Shaping a minibinder for the HrcA C-terminal domain

A tryptophan on a target helix offers its broad ring to the binder at one end of this site, which continues across nonpolar side chains to a short loop and a strand, with lysines and aspartates around the rim. The target is a heat-inducible transcription repressor HrcA C-terminal domain-containing protein from the Patescibacteria group.

Target sequence: MEDHLRQILTYVIEQTVNTGEPVGSQYLVNEYKLSISPATVRNYFAVLEREGFITQPHTSSGRIPTEKGYQYYVQNILKPRTLSKKESSDVLRAAQISDIDDRQIKSLAKVISDLSQSAVIIGLNNSDSYYTGLSQLFTQPEFKDWNRIVSMSDILDRLDEVLDQIRNNYYENPTPLIGAECPFGPMCGSVMASIKGGYLIGILGPLRMDYGLSISLLQKIKILLEQ

Starting minibinder: MDEEDVQFLIKIMIAIYALFLKRAKRAKSPNYKEVEKELRKLIDEFLDFAKKTKGDREAVLAFVKKQEDKIEDIFEKIKKS

Predicted structure:
Amino acid sequence: MEDHLRQILTYVIEQTVNTGEPVGSQYLVNEYKLSISPATVRNYFAVLEREGFITQPHTSSGRIPTEKGYQYYVQNILKPRTLSKKESSDVLRAAQISDIDDRQIKSLAKVISDLSQSAVIIGLNNSDSYYTGLSQLFTQPEFKDWNRIVSMSDILDRLDEVLDQIRNNYYENPTPLIGAECPFGPMCGSVMASIKGGYLIGILGPLRMDYGLSISLLQKIKILLEQ
Amino acid sequence: MDEEDVQFLIKIMIAIYALFLKRAKRAKSPNYKEVEKELRKLIDEFLDFAKKTKGDREAVLAFVKKQEDKIEDIFEKIKKS
Repeated sequence: MEDHLRQILTYVIEQTVNTGEPVGSQYLVNEYKLSISPATVRNYFAVLEREGFITQPHTSSGRIPTEKGYQYYVQNILKPRTLSKKESSDVLRAAQISDIDDRQIKSLAKVISDLSQSAVIIGLNNSDSYYTGLSQLFTQPEFKDWNRIVSMSDILDRLDEVLDQIRNNYYENPTPLIGAECPFGPMCGSVMASIKGGYLIGILGPLRMDYGLSISLLQKIKILLEQ
Repeated sequence: MDEEDVQFLIKIMIAIYALFLKRAKRAKSPNYKEVEKELRKLIDEFLDFAKKTKGDREAVLAFVKKQEDKIEDIFEKIKKS
């Protein structure tokens, strides 16, 4: 992908993650103080759309990333962002309550859920499971349809089985699983990581979740717990 | 926020409650009925709060999260008994 196309795709994803709304060409020029015109941005949109990275939900709307767009972004563009001082401090404090055990992992899960505005799921080392922050997931616009909450609830009701199917993959590094690759349903994204002590942790959100923050949070946890 | 948004948030709370109650039932905790009673109290508290805070989405969402934390704490008590 050409550098200008990568940059425009990045801007569309960043603004979709931040706002949840389709992204317009004039909006990007203003928000990022671009030196190119809205017409030039629309030309890049046409290329990205033709190649399947973004789409227009309907005529006269801006653009949103597709599943292919998010996959390309996490594989080829995304760099984990630096955690803020507050974010780093919150994670450290949650980690310091004990040595690695169920209590520490659950404490970290609650902090991660708050910081990422996402649900967090845990595979415990005894094949049990834990989850927190479901309100963070269910209150997202994508879940305004009751059938989607019921479908997700059915998956969460079988969480032990879902996690058992993927434990053997061993996620040494935080790994995005997006859309069709997401074990929690094709309208979702997740970031999975294997933790010392036989634990599995995942951050779960809609496709437009903040993958950069999620990866950085799980990287911080692995560093703190595997020292 | 309108009445439909509030009703949908109530449905979300009920869904979360049902998930944790179903897990508690499968865990066969001897305290299951006491915990069920505590969980029902939390739903009643949410309904009362939602009536009083009509139209303030941010306040209702914050209360939803607070109630979820309480539900999770109750469930952890079941697992330890």

Every structure and outcome here is computed, with no assay behind it. The 81-residue binder meets the target through helices 1 and 3; residues numbered above 100 are the target's, and all others named here are the binder's. Each mutant is built on and compared with the baseline, the best design so far.

Would R23→H with L61→N mature affinity? No, predicted affinity erodes severely. In the baseline, R23 pairs with target D128, hydrogen-bonds to the S129 backbone and lies against Y131, while L61 rests on T139. Histidine may lack the reach and charge for D128, but the mutant cannot be placed reliably, so the cause is uncertain.

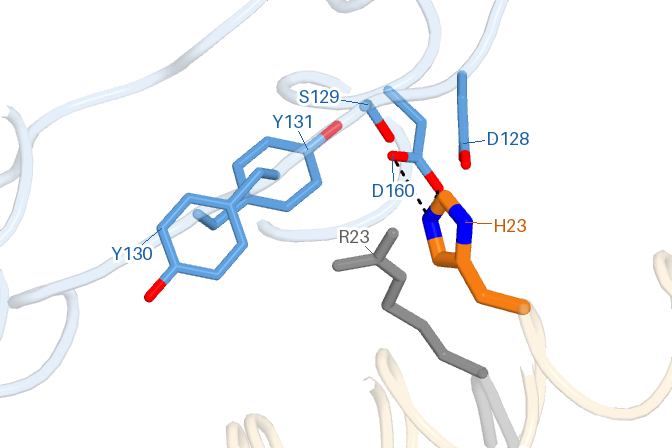
R23→H near target D128, S129 and Y131, with the old side chain gray, the new one orange and target residues blue. Only one of the repeated predictions is pictured each time, with dashes for its possible hydrogen bonds; the text counts only contacts that most of the models share.

Following E68→N and E76→R, how does the binder compare with the baseline? It is predicted to bind worse. On helix 3, E68 hydrogen-bonds to the backbone of target G133, L134 and S135 and to the S135 hydroxyl, whereas asparagine merely touches S135. R76 gives up a salt bridge to K106, and K65 loses its own to D114. Either lost carboxylate could matter.

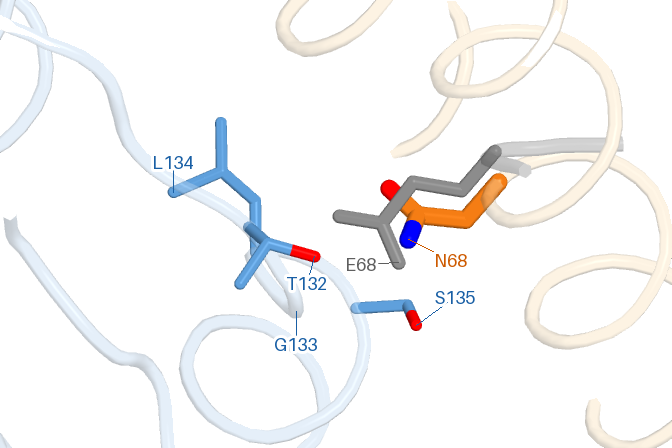
E68→N beside target G133, L134 and S135.

Do F8→W, F20→H and K22→R weaken the interaction? No, the modelled interaction tightens, and these helix 1 replacements enter the baseline. W8 stays against target K144, D145 and W146, though it loses F143 and I149 in this model. H20 keeps the contact with Y131, and R22 the salt bridge to D157. Elsewhere, L19 reaches F138 and K65 reaches Q136. Keeping rings and charge while altering shape may refine the fit, but no single replacement can be credited.

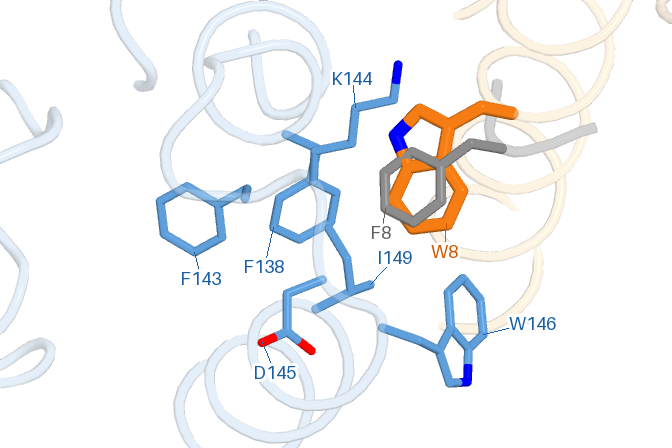
F8→W among target F143, K144, D145, W146 and I149.

Would R23→K with V64→L count as affinity maturation? Yes, predicted affinity rises, and both are carried forward. K23 retains the salt bridge to target D128 without arginine's hydrogen bonds to S129. On helix 3, L64 settles against S135, which valine only grazes. The longer side chain plausibly fills a gap, although its effect is not separated from the lysine's.

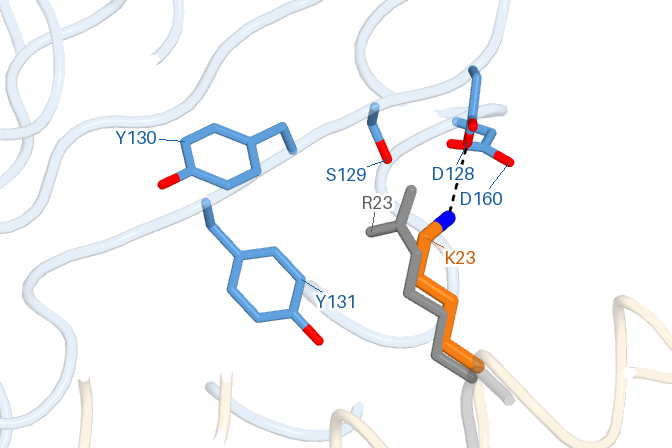
R23→K near target D128, S129 and Y131.

With L64→S and K79→I, how does binding compare with the baseline? It is computed to be far worse. The small serine scarcely reaches target S135. I79 escapes lysine's proximity to the like-charged K106 but surrenders a salt bridge to D128, and K23 loses its bridge there too. Thinner packing and an abandoned D128 may both contribute.

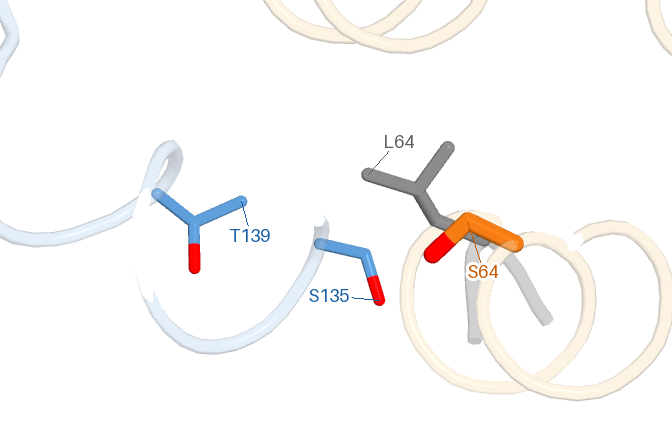
L64→S beside target S135 and T139.

Do R22→K, E68→K and K79→I weaken the interaction? Yes, the prediction is much weaker, with no dependable bound arrangement. In the baseline, R22 pairs with target D157 and K79 with D128. E68 meets the backbone where a target helix begins, a place that generally welcomes negative charge, so a lysine there is a likely suspect.

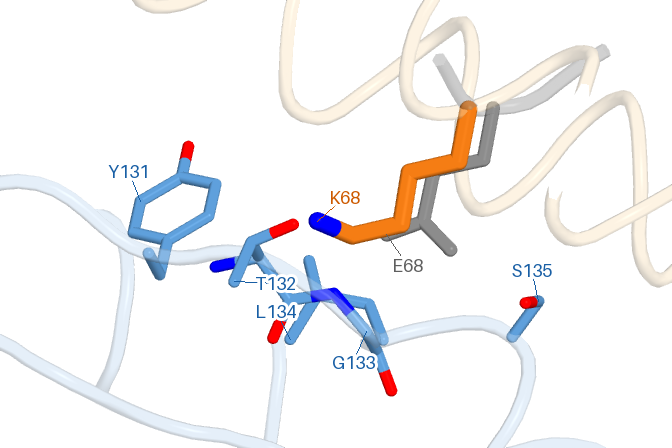
E68→K, overlaid on the baseline pose, near target G133, L134 and S135.

Would R26→Q with E68→V improve affinity? No, it is expected to fall. R26 on helix 1 grips target D157 through a salt bridge and a backbone hydrogen bond, while glutamine only brushes it. V68 touches S135, but its side chain cannot hydrogen-bond. Binder I16 also slips off L134 and S135, suggesting that these polar contacts help seat the nonpolar ones.

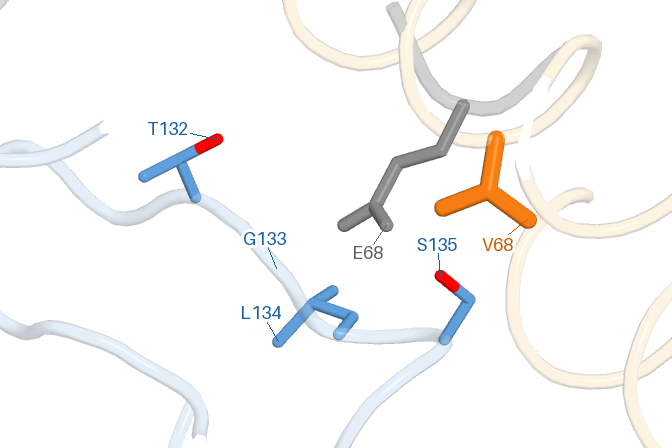
E68→V beside target G133, L134 and S135.

After L19→I and E76→R, where does the binder stand against the baseline? Its predicted binding is worse. I19 keeps leucine's contacts with target S153 and L156 and adds Y131, L134 and F138. R76, however, again forfeits the salt bridge to K106. The charge reversal may outweigh the added packing, or isoleucine may suit the helix less well.

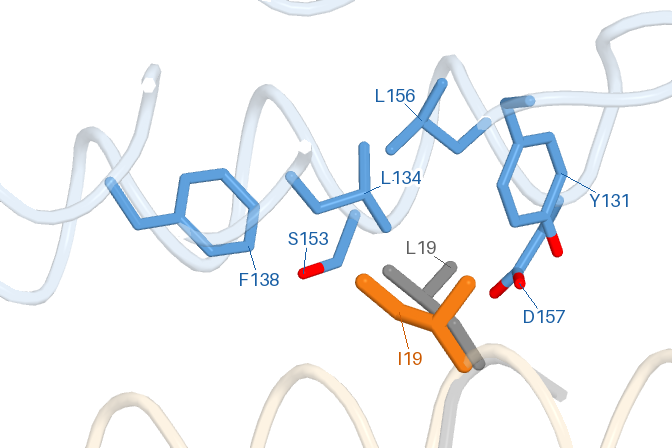
L19→I among target Y131, L134, F138, S153 and L156.

Do R26→Y and E68→L loosen the interaction? Yes, and the predicted loss is large. Tyrosine lets go of target D157, while leucine touches S135 without any of glutamate's hydrogen bonds. Neighbours on helix 3 also lose contacts, including the bridge from E72 to K110. Bulk appears to be a poor substitute for charge at these positions.

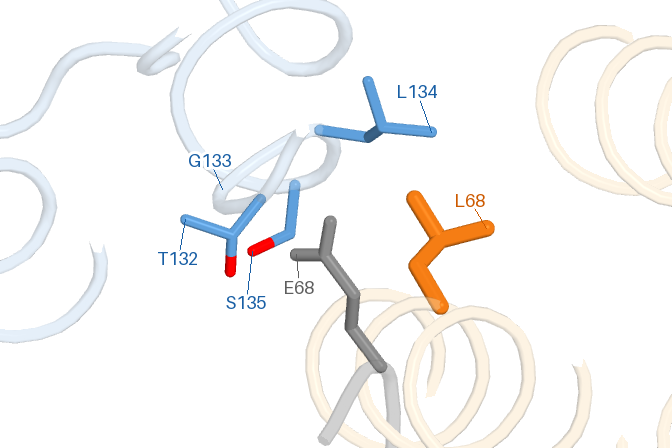
E68→L beside target G133, L134 and S135.

Would R26→A, E68→N and E72→S together mature affinity? No, computed affinity drops sharply. A26 no longer reaches target D157, and N68 only leans on G133. E72 pairs with K110 and hydrogen-bonds to Y130 and T132, of which serine retains only T132. Each replacement shortens a side chain and removes a charge, so the cost may be shared.

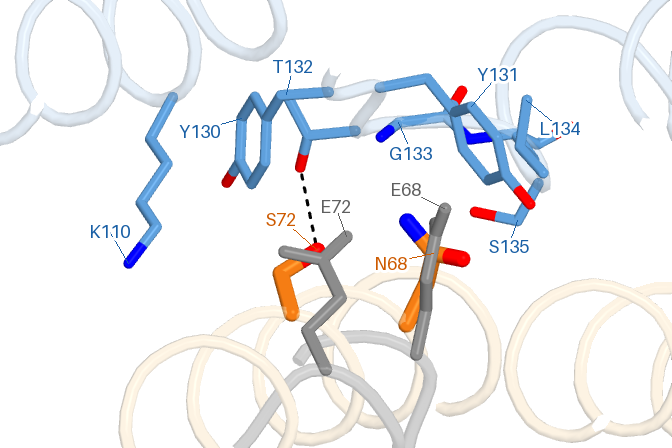
E68→N and E72→S near target K110, Y130, T132 and G133.

Following L61→I and E72→R, how does the mutant compare? It is modelled to bind worse than the baseline. I61 preserves the contact with target T139. R72 lies against Y130 but loses glutamate's hydrogen bonds and its bridge to K110, and K23 parts from D128. The charge reversal seems the likelier cause.

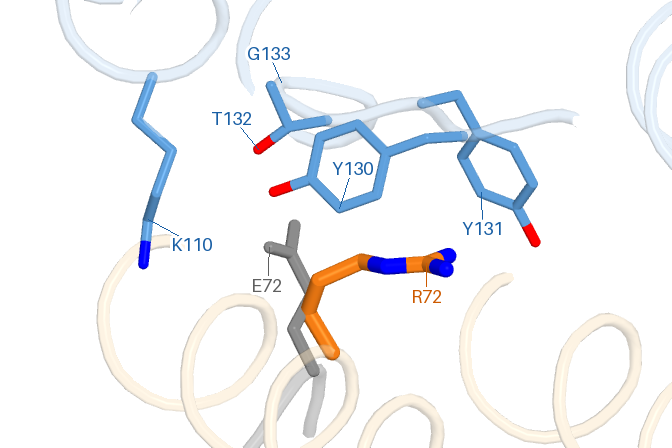
E72→R near target K110, Y130 and T132.

Do W8→F, I16→K and L64→E weaken the interaction? Yes, predicted binding falls steeply, and the binder's placement becomes uncertain. Phenylalanine already fits beside target W146 in the starting design, so suspicion falls on the new charges. I16 nestles against L134, S135 and F138, and L64 against S135, where charged groups would probably pay to shed water.

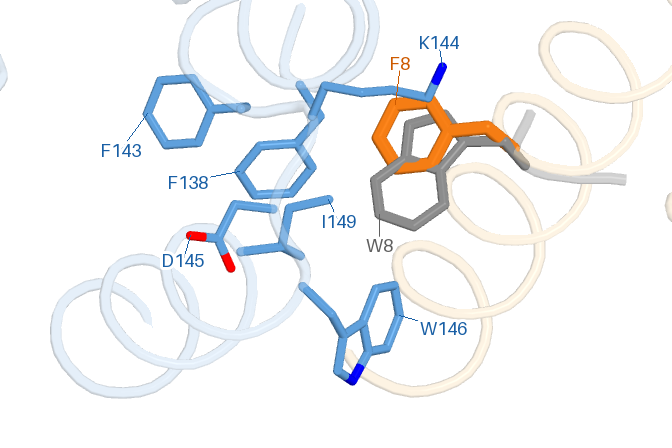
W8→F, overlaid on the baseline pose, near target K144, D145, W146 and I149.

Is A15→I with E68→D an affinity-maturing change? No, predicted affinity erodes greatly. I15 makes fuller contact with target W146 and I149 than alanine does. D68 keeps the charge and a hydrogen bond to S135 but loses the backbone bonds, and E72 separates from K110. Aspartate, one carbon shorter, may lack the reach, though crowding by I15 is not excluded.

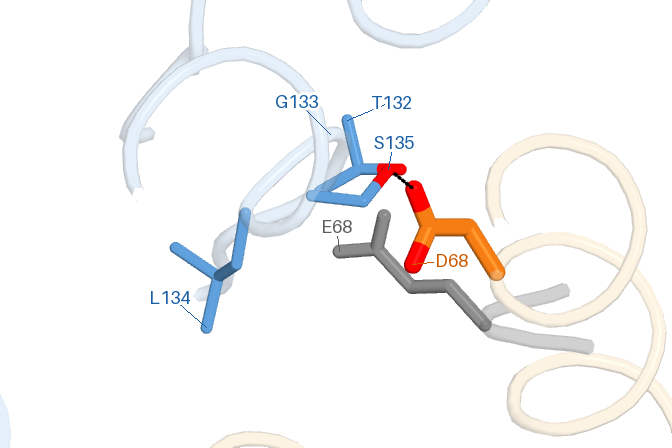
E68→D beside target G133, L134 and S135.

With I16→E, L19→E and E72→M, how does the binder fare against the baseline? It is predicted to bind far worse, and no trustworthy complex emerges. Carboxylates would face the patch around target L134, F138 and L156 that I16 and L19 cover, close to acidic D157. Methionine also cannot reproduce the bridge to K110. Any of these mismatches could contribute.

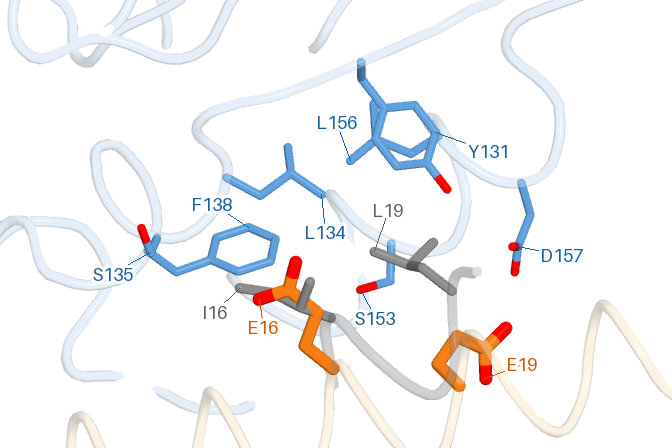
L19→E and I16→E, overlaid on the baseline pose, near target L134, F138, L156 and D157.

Do K11→Q, V60→T and K65→H weaken the interaction? No, it is essentially unaffected in the prediction, and the baseline stays. Q11 draws back from target W146, and position 60 has no consistent contact either way. H65 trades the salt bridge to D114 for hydrogen bonds to S135 and Q136, which may compensate.

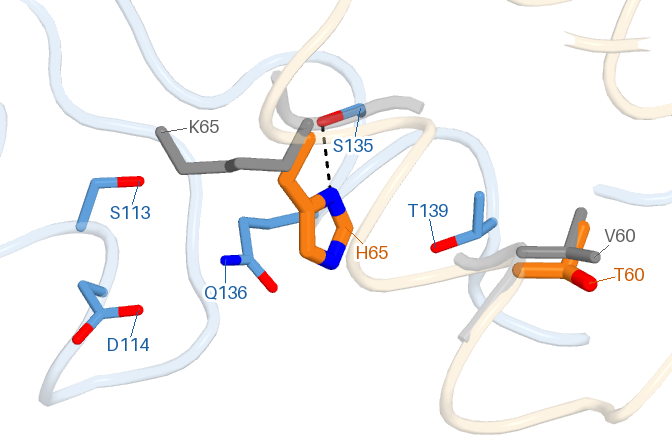
K65→H and V60→T with target D114, S135, Q136 and T139.

Would L19→R, K23→R and E68→H mature affinity? No, expected affinity is much lower, with no reliable structure to inspect. Arginine at 23 pairs with target D128 in earlier designs, making it the least suspicious. More probably, R19 brings charge to the packing against L156, or H68 fails to replace glutamate at the G133 to S135 backbone.

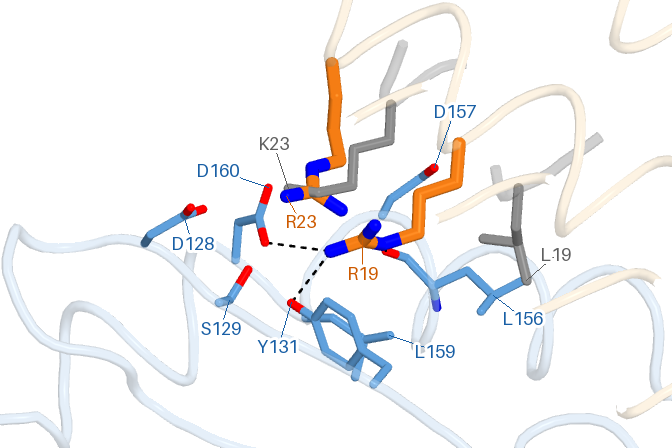
L19→R and K23→R, overlaid on the baseline pose, near target D128, Y131, L156 and D157.

Following R57→P and E68→D, how does binding compare with the baseline? It is predicted to be far worse. D68 hydrogen-bonds to the target's G133 backbone and S135 side chain but misses the backbone of L134 and S135, while L64, K65 and E72 all lose contacts. Aspartate again looks too short. Position 57 has no lasting target contact before or after, though proline could distort helix 3.

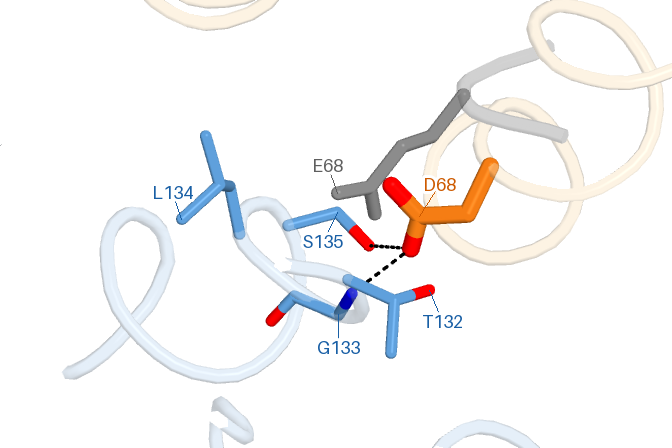
E68→D near target T132, G133, L134 and S135.

The best design carries F8→W, F20→H, K22→R, R23→K and V64→L. It is predicted to bind far better than the start, with a confidently modelled interface.

Final sequence: MDEEDVQWLIKIMIAIYALHLRKAKRAKSPNYKEVEKELRKLIDEFLDFAKKTKGDREAVLAFLKKQEDKIEDIFEKIKKS

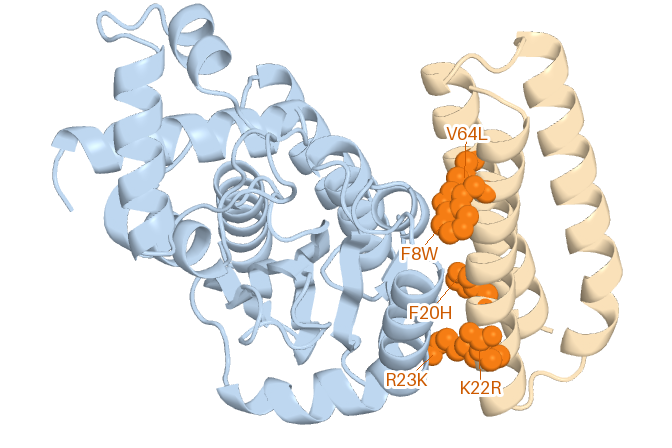
The final complex, with the target pale blue, the binder pale orange and side chains that differ from the start as orange spheres.

On helix 1, the predictions favor a nonpolar face: an aromatic ring at 8 beside target W146, and I12, I16 and L19 over the surface around F138 and L156. The best design follows these with a ring at 20 against Y131 and positive side chains at 22, 23 and 26 for D157 and D128.

On helix 3, they favor leucine at 64 against S135, glutamates at 72 and 76 for K110 and K106, and most consistently glutamate at 68 for the G133 to S135 backbone. Every mutant that alters E68 fares worse, even with aspartate, although none alters it alone. Positions 11, 60 and 65 appear more forgiving. The predictions argue against putting charge at 16 or 19, making 64 small or charged, removing the charge at 26, and reversing it at 68, 72 or 76.